A methionine sits directly beside the cysteine of the signature loop in this target, an archaeal protein annotated as containing a tyrosine-specific protein phosphatase domain. The design set against it was a helical minibinder of 77 residues.

The target sequence was: MVSKILDHLYLGDAVDAMKFEGEIICVMQEIPKFEKEKAYWIPIIRTKGKNPIDWDRLIGEQEVDVTALPHQLDLVADLIDKNIKQNKDVLVHCMASIERSPLTIVYYLHKRKNMGYNEAYSYVKKIHPTASNRLNWLNLSYDEVTS

The binder began as: NLSDKELQERFKQAIQKLKEAGASEPLIYSVASLGTLAAANKDVRDIFKDKKKSRKFLERFGFSEEDIEAILKIMFN

Backbone model:
Amino acid sequence: MVSKILDHLYLGDAVDAMKFEGEIICVMQEIPKFEKEKAYWIPIIRTKGKNPIDWDRLIGEQEVDVTALPHQLDLVADLIDKNIKQNKDVLVHCMASIERSPLTIVYYLHKRKNMGYNEAYSYVKKIHPTASNRLNWLNLSYDEVTS
Amino acid sequence: NLSDKELQERFKQAIQKLKEAGASEPLIYSVASLGTLAAANKDVRDIFKDKKKSRKFLERFGFSEEDIEAILKIMFN
Repeated sequence: MVSKILDHLYLGDAVDAMKFEGEIICVMQEIPKFEKEKAYWIPIIRTKGKNPIDWDRLIGEQEVDVTALPHQLDLVADLIDKNIKQNKDVLVHCMASIERSPLTIVYYLHKRKNMGYNEAYSYVKKIHPTASNRLNWLNLSYDEVTS
Repeated sequence: NLSDKELQERFKQAIQKLKEAGASEPLIYSVASLGTLAAANKDVRDIFKDKKKSRKFLERFGFSEEDIEAILKIMFN
């Protein structure tokens, strides 16, 4: 089920994206397109290591070295703003809506809605309880996280 | 018949078999990501307990025919 974060702004998984009637922003790297839909494909992480991030979660191994991509996150934030200003519904999604798309929304709320990062995460977590805290992927200083 | 626990073991084995077969990193990552979706979503778990439903799901998701056959062979072999 999609989670409504703000008016016109939604967070969901890939199944939600298959059903969503508004604009779609896909932030996962593993599925490049939806053939029937005009989706913006903007992967927001890169990984380094032998095990994919989801593999580590399934088998309990160490996390893969994951880095968020600020340029890509800024592109998504611009698209969110564009759609909201035009009163168009927009969905930000990844595969499972646990890490990548929640982080994208948290980043957006911080950069564009004047929320602290921890405040933004708590806001998203309340609406979308499966969201995990992946602020560490942004390589932020202590001051940046608390501001 | 297939339990949720047995399904998750099947995803783990599929990822390992794909790695051993030298499958592309994007394909391995996609299968791992599907395993995470299935872990979080009961309807997806029920889909992946059935080969025909799995094929329809993967087709709707946009996987190539080649990748679908590779995934199904490993998941249901």

All structures here were computed, so every effect on binding is a prediction and none is a measurement. Each mutant was made from the best design so far, called the reference, and compared with it. The first reference was the starting design, which had no reliable placement on the target.

The first mutant had lysine in place of Ser33, in the binder's second helix, and its modelled interaction got weaker. The edit traded a small hydroxyl for a long, positive side chain. Neither version settled into a trustworthy pose, so no contact could explain the loss.

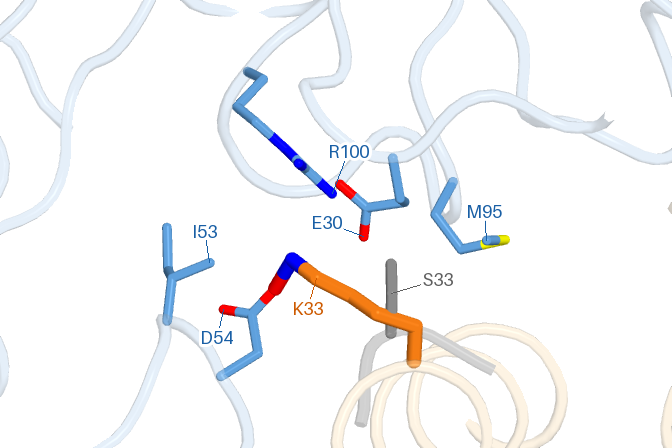
Lysine in place of binder Ser33, with the old side chain in gray, the new one in orange, and target residues including Glu30, Met95 and Arg100 in blue. Each close-up shows one of several predicted models, with close polar atoms joined by dashes; the text counts only contacts that most of the models share.

Serine in place of Leu34, in the second helix, together with asparagine in place of Arg60, in the fourth, gave what was expected to be a weaker binder. One edit removed a hydrophobic side chain and the other a positive charge. The pose remained uncertain, and their effects could not be separated.

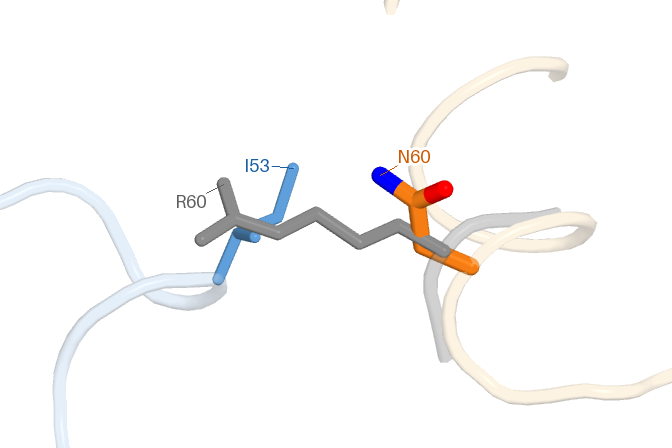
Asparagine in place of binder Arg60, with the old binder overlaid on the new pose and target Ile53 drawn.

With alanine in place of Tyr29, in the second helix, and lysine in place of Gly62, in a loop, the modelled interaction got weaker. Losing an aromatic ring removes packing surface, and replacing a glycine restricts the backbone. Either could have mattered, but there was no dependable pose in which to judge them.

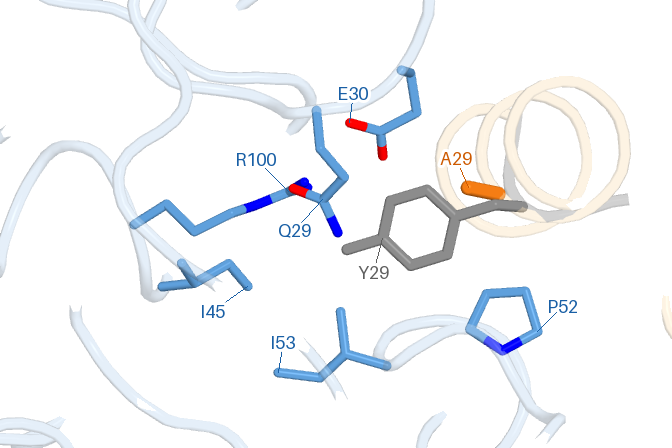
Alanine in place of binder Tyr29, shown with target Gln29, Glu30, Ile53 and Arg100.

Asparagine in place of Ala32, also in the second helix, left the modelled interaction about the same. The position of the binder was unresolved with either side chain, and the starting design stayed the reference.

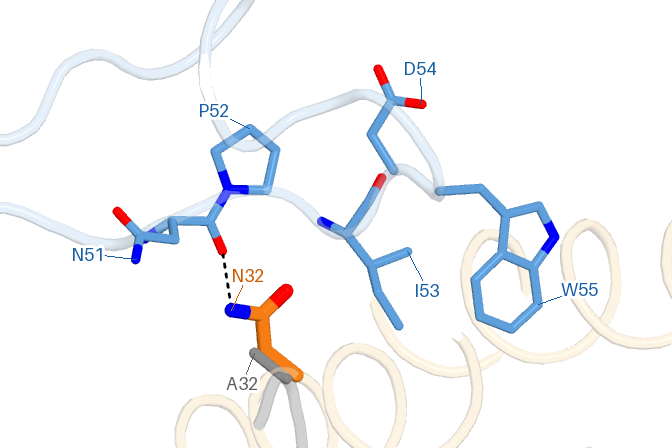
Asparagine in place of binder Ala32, shown with target Ile53, Asp54 and Trp55.

A mutant with leucine in place of Pro26 was expected to be a stronger binder. The model now gave a credible pose, in which this second-helix leucine rested against the target's Glu30. Although glutamate ends in a charge, its carbon stem can support a hydrophobic neighbour. Leucine also restores the backbone NH that proline lacks, so the gain may have come from packing, from a change in the helix, or from both. This mutant became the reference.

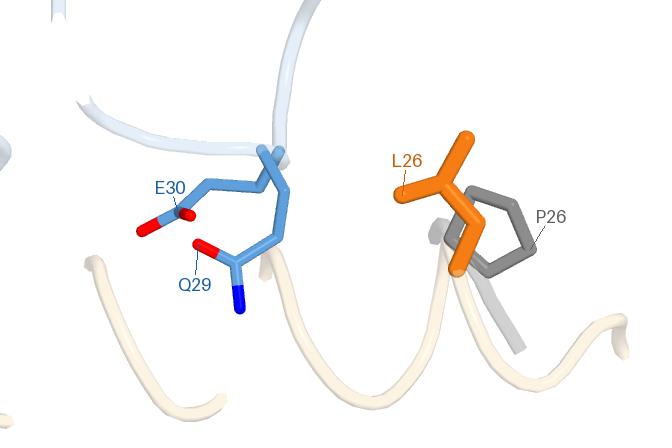
Leucine in place of binder Pro26, shown with target Gln29 and Glu30.

Leucine in place of Phe61, in the fourth helix, made the modelled interaction much stronger. The phenylalanine had lain against the target's Ala14, Met18 and Met95. The leucine kept the contact with Met18, and its backbone formed a hydrogen bond to the target's Lys33.

The second helix adjusted too. The binder's Leu26 reached the target's Gln29, and its Thr36 reached Ala96. Binder Tyr29 gave up hydrogen bonds to target Gln29 and Arg100 and leaned against that arginine instead, while binder Asn41 lost a hydrogen bond to Asp13. A reasonable inference was that the smaller hydrophobic side chain let the whole binder seat better, even at the cost of some polar contacts. Leu61 joined Leu26 in the reference.

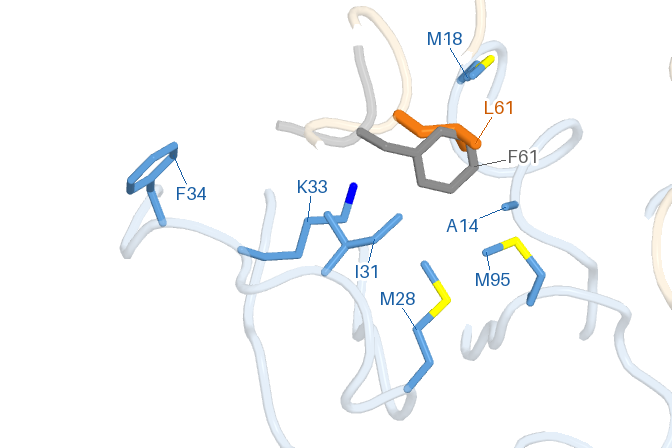
Leucine in place of binder Phe61, shown with target Ala14, Met18, Lys33 and Met95.

When the neighbouring position took phenylalanine in place of Arg60, the modelled interaction got much weaker. The arginine had been lying against the target's Met18, and the mutant had no reliable pose. An aromatic ring can look like a natural partner for methionine, but arginine offers a flexible carbon chain with a tip that is comfortable in water. That combination may have suited this position better.

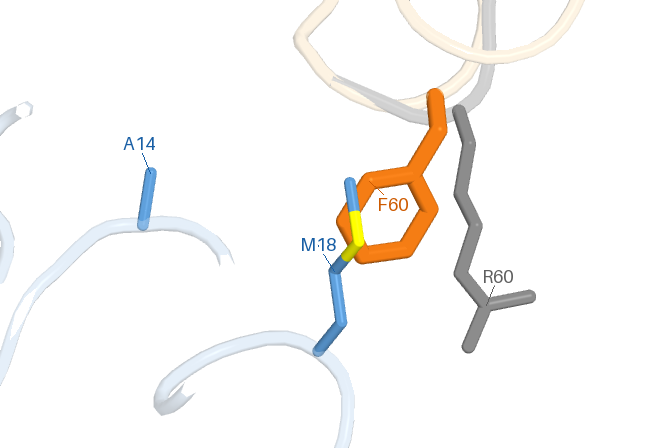
Phenylalanine in place of binder Arg60, overlaid on the earlier pose, with target Ala14 and Met18.

Leucine in place of Val44, in the third helix, produced what was expected to be a much weaker binder. The valine had only grazed the target's Val15, yet with leucine the model could no longer place the binder with confidence. So light a contact did not explain the loss. The larger side chain may have disturbed the binder's own packing.

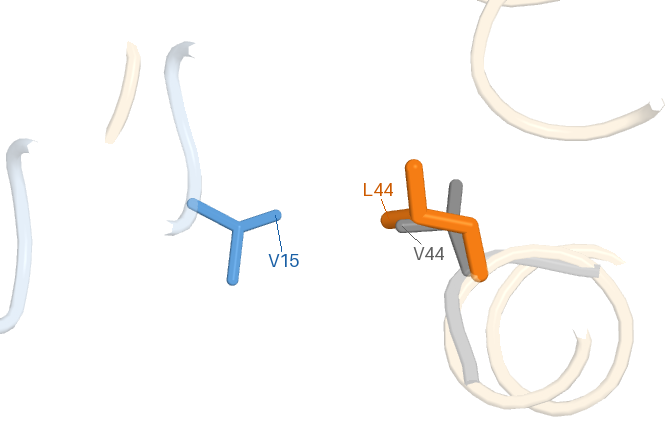
Leucine in place of binder Val44, overlaid on the earlier pose, with target Val15.

The next mutant combined glutamate in place of Ser33 with phenylalanine in place of Arg60, and the modelled interaction got weaker. The serine had hydrogen-bonded to the target's Glu30 and touched both that residue and Met95. Glutamate kept the Met95 contact and formed a salt bridge with Arg100, but it also sat near the like charge of Glu99. Phe60 met the target's Met18 and Phe34 and made a backbone-to-backbone hydrogen bond with the target's Lys33.

The pose shifted. Binder Tyr29 left target Gln29 and Glu30 and hydrogen-bonded to Glu99, and binder Leu37 left Met95. New contacts from binder Glu25 to Val64 and from binder Ser30 to Glu30 did not make up the difference, although the pair cost less than Phe60 had alone.

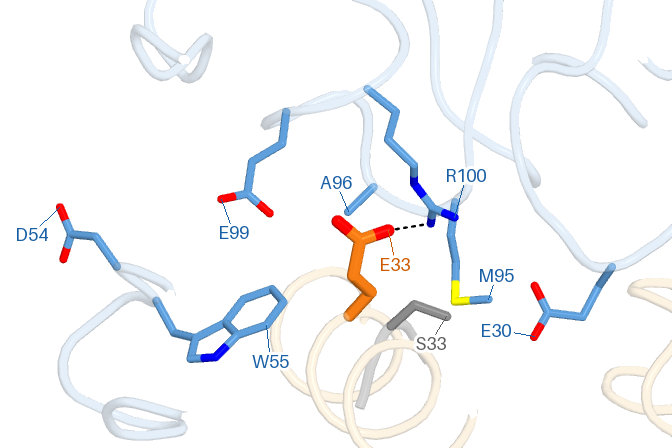
Glutamate in place of binder Ser33 in the double mutant, shown with target Glu30, Met95, Glu99 and Arg100.

Glutamate in place of Ser33, this time by itself, was also expected to give a weaker binder. It again touched Met95 and paired with the target's Arg100, and binder Ser30 gained a hydrogen bond to the backbone of Glu30. However, the hydrogen bond from Ser33 was gone, and the new carboxylate lay close to both Glu30 and Glu99 of the target. Repulsion from these acids plausibly outweighed the salt bridge. A charged edit has to suit all of its neighbours.

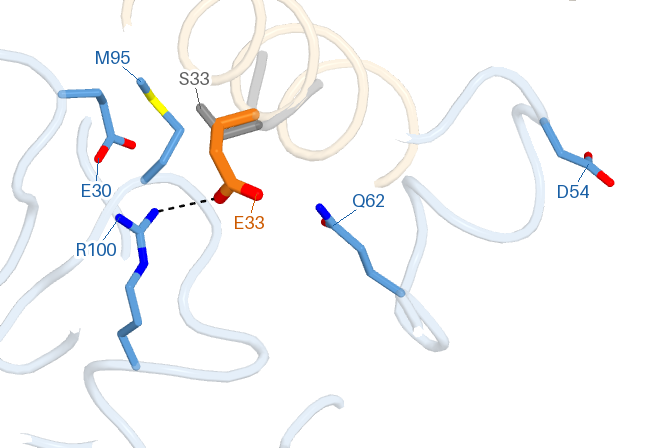
Glutamate in place of binder Ser33 as a single edit, shown with target Glu30, Met95 and Arg100.

With glutamine in place of Ser33 and phenylalanine in place of Arg60, the modelled interaction got much weaker. The neutral glutamine touched Met95 and hydrogen-bonded to the target's Glu99 instead of Glu30. Phe60 lay against Met18, but binder Leu61 lost its hold there, and binder Tyr29 again left target Gln29 and Glu30. Fresh hydrogen bonds from binder Tyr29 and Ser30, and a contact between binder Ala39 and target Ile59, did not compensate. Since Phe60 had been costly alone, the glutamine's share was unclear. Still, no mutant with a longer side chain at position 33 had matched serine, whatever its charge.

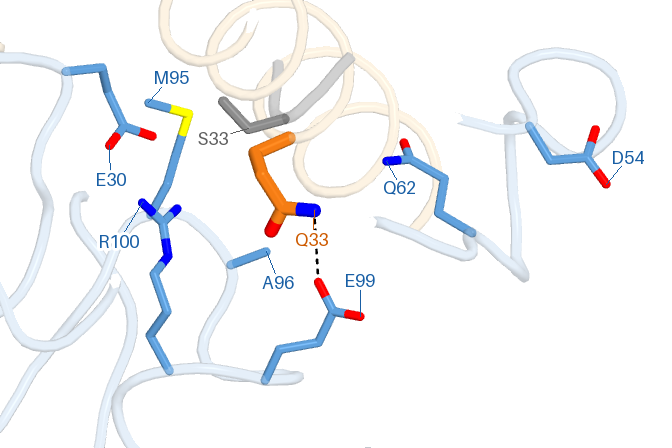
Glutamine in place of binder Ser33, shown with target Glu30, Met95, Glu99 and Arg100.

Aspartate in place of Gly35, in the second helix, weakened the modelled interaction. The glycine had just brushed the target's Leu58, and the aspartate found no lasting partner. Elsewhere, binder Ile15 came away from Trp55 and binder Leu37 from Ala96. Adding a charged side chain next to a hydrophobic surface, where there had been only a hydrogen, probably nudged the binder out of its seat.

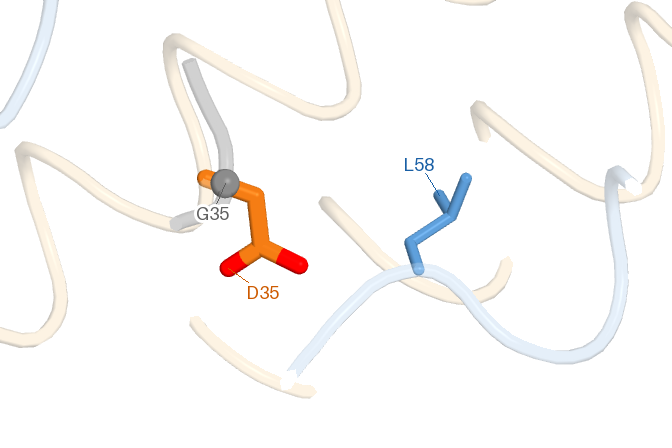
Aspartate in place of binder Gly35, shown with target Leu58.

A mutant carrying lysine in place of Leu26 and tryptophan in place of Arg60 was expected to be a much weaker binder. In the reference, the leucine lay against the target's Gln29 and Glu30 and the arginine against Met18. The mutant had no trustworthy pose, so there was no evidence that the lysine paired with Glu30. The result agreed with the other aromatic edits at position 60, but it could not be assigned to either change.

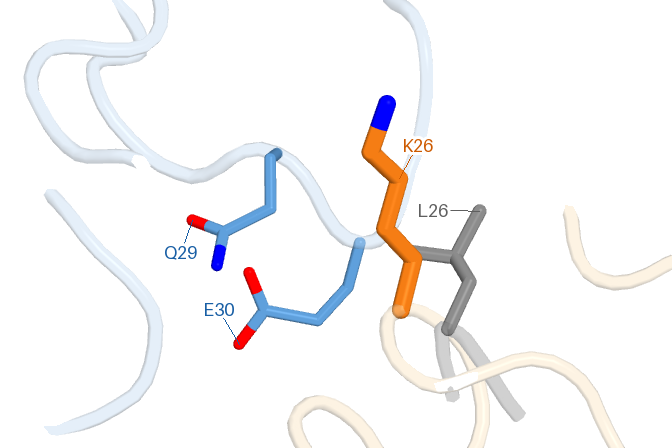
Lysine in place of binder Leu26, overlaid on the earlier pose, with target Gln29 and Glu30.

Lysine in place of Ser30 made the modelled interaction much weaker. This second-helix serine had sat directly against the target's Glu30, and with lysine the pose became uncertain. Opposite charges attract, but a long side chain needs room to form a salt bridge, and this close approach may have left none.

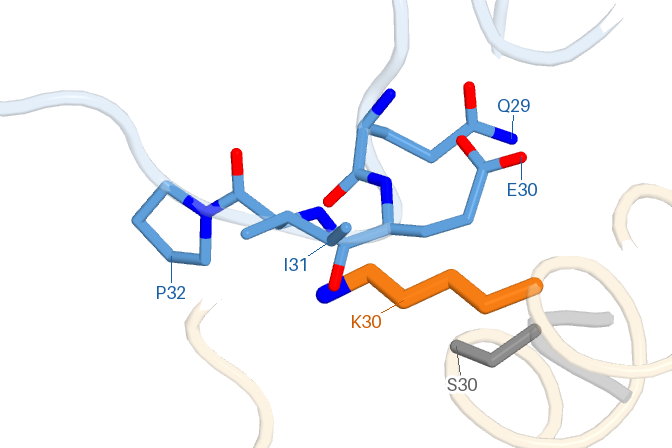
Lysine in place of binder Ser30, overlaid on the earlier pose, with target Gln29, Glu30 and Ile31.

With leucine in place of Phe63, in the loop after the fourth helix, the mutant was expected to be a much weaker binder. The ring had contacted the target's Ile31 and Met95, and without it the model lost its reliable placement. Leucine was presumably too small to span the same surface. The exchange that had helped so much at position 61 thus had the opposite effect two residues away.

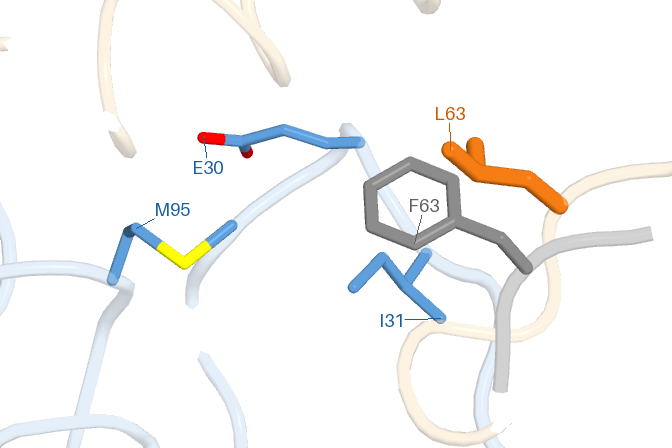
Leucine in place of binder Phe63, overlaid on the earlier pose, with target Ile31 and Met95.

Lysine in place of Thr36 and isoleucine in place of Ala40, one turn apart on the second helix, made the modelled interaction stronger. The threonine had touched the target's Ala96, whereas the lysine formed a salt bridge with Glu99. The alanine had lacked a steady partner, whereas the isoleucine reached Ala96 and Ile98. The pair appeared to match the chemistry of the signature loop, with a positive charge for its acid and a branched hydrocarbon for its nonpolar residues. Neither edit was tested alone, so the credit belonged to the pair, and both were carried into the new reference.

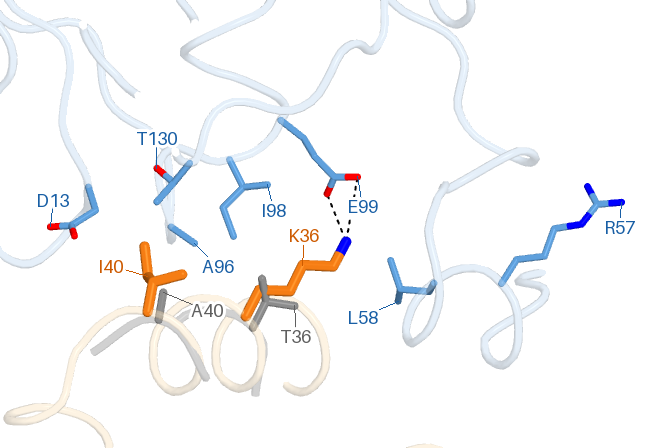
Lysine in place of binder Thr36 and isoleucine in place of binder Ala40, shown with target Ala96, Ile98 and Glu99.

For valine in place of Ile28, in the second helix, combined with phenylalanine in place of Arg60, the modelled interaction got much weaker. The isoleucine had rested on the target's Trp55. The shorter valine touched Ile53 instead, as did binder Tyr29. Phe60 contacted the target's Ala17 and Met18, while binder Leu61 once more lost Met18. The ring may have displaced its neighbour, and leaving Trp55 may have added to the cost, but the valine's own effect was not isolated.

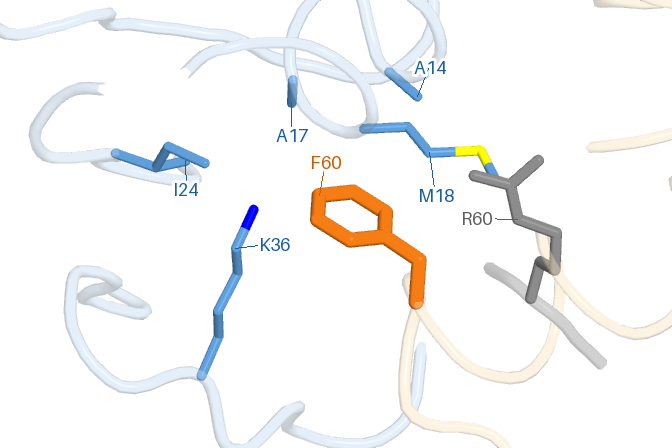
Phenylalanine in place of binder Arg60, shown with target Ala14, Ala17 and Met18.

Glutamate in place of Leu26 was expected to give a weaker binder. The leucine's contacts with target Gln29 and Glu30 disappeared, and the glutamate made no stable ones of its own. The binder's Lys19 and Ile28 also came away from Trp55. An acid was probably a poor neighbour for Glu30. Because glutamate, like leucine, has a backbone NH, the result suggested that the leucine side chain contributed something beyond the removal of proline.

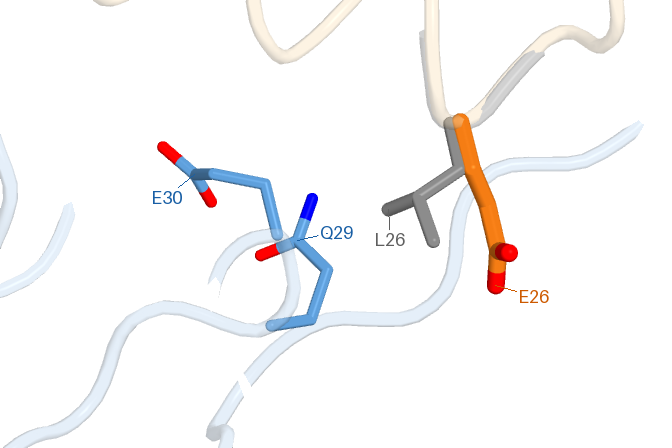
Glutamate in place of binder Leu26, shown with target Gln29 and Glu30.

With serine in place of Glu25, early in the second helix, the modelled interaction stayed about the same. The glutamate had hydrogen-bonded to the target's Thr47 and to the backbone of Gly49, and had touched Gly49 and Ile53. Serine kept none of this, so the contacts did not explain the outcome. Such hydrogen bonds may have been worth little more than those the same groups could make with water. The reference kept Glu25.

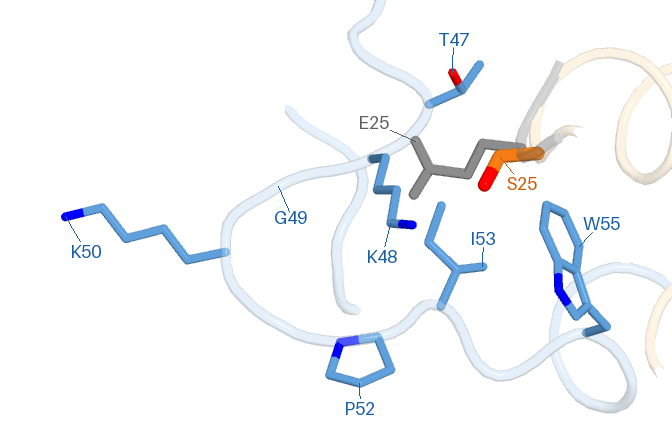
Serine in place of binder Glu25, shown with target Thr47, Gly49 and Ile53.

The best design overall therefore had leucine in place of Pro26, lysine in place of Thr36, isoleucine in place of Ala40 and leucine in place of Phe61. It had a confidently predicted interface and was expected to be a much stronger binder than the starting design.

Its sequence was: NLSDKELQERFKQAIQKLKEAGASELLIYSVASLGKLAAINKDVRDIFKDKKKSRKFLERLGFSEEDIEAILKIMFN

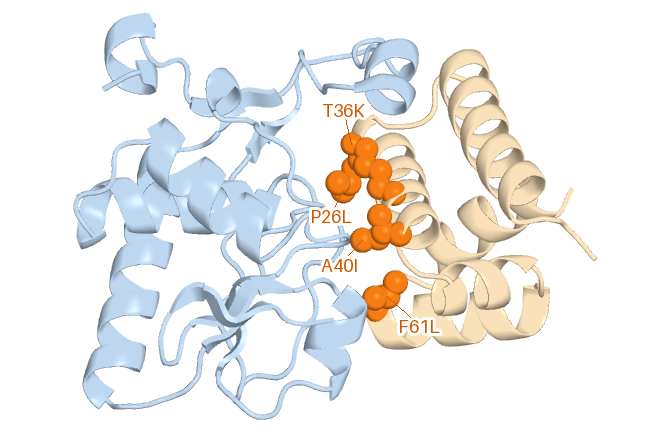
The whole final complex, with the target in pale blue, the binder in pale orange, and the side chains that differ from the start as orange spheres.

Taken together, the predictions favored a binder that covered the target's exposed hydrophobic residues with side chains of the right size. Target Met95 was central, surrounded in the final model by the binder's Ser33, Leu34, Leu37, Leu61 and Phe63. Target Met18 was met by Phe57, Arg60 and Leu61, and target Trp55 by Ile15, Lys19, Ile28 and Tyr29. Size had to be judged at each binder position, with leucine preferred at 61, the aromatic ring at 63, and valine over leucine at 44.

Around the target's Glu30, the predictions favored leucine at binder position 26 and small serines at 30 and 33, with Tyr29 lying between that loop, Trp55 and Arg100. Along the signature loop, they favored the pairing of lysine at 36, for target Glu99, with isoleucine at 40, for Ala96 and Ile98. Position 25 tolerated the loss of its hydrogen bonds. The predictions went against acids at binder positions 26, 33 and 35, lysine at 30, and aromatic rings in place of Arg60. An added salt bridge or hydrogen bond was no guarantee of a stronger modelled interaction, particularly when it came with like charges nearby or with lost hydrophobic packing.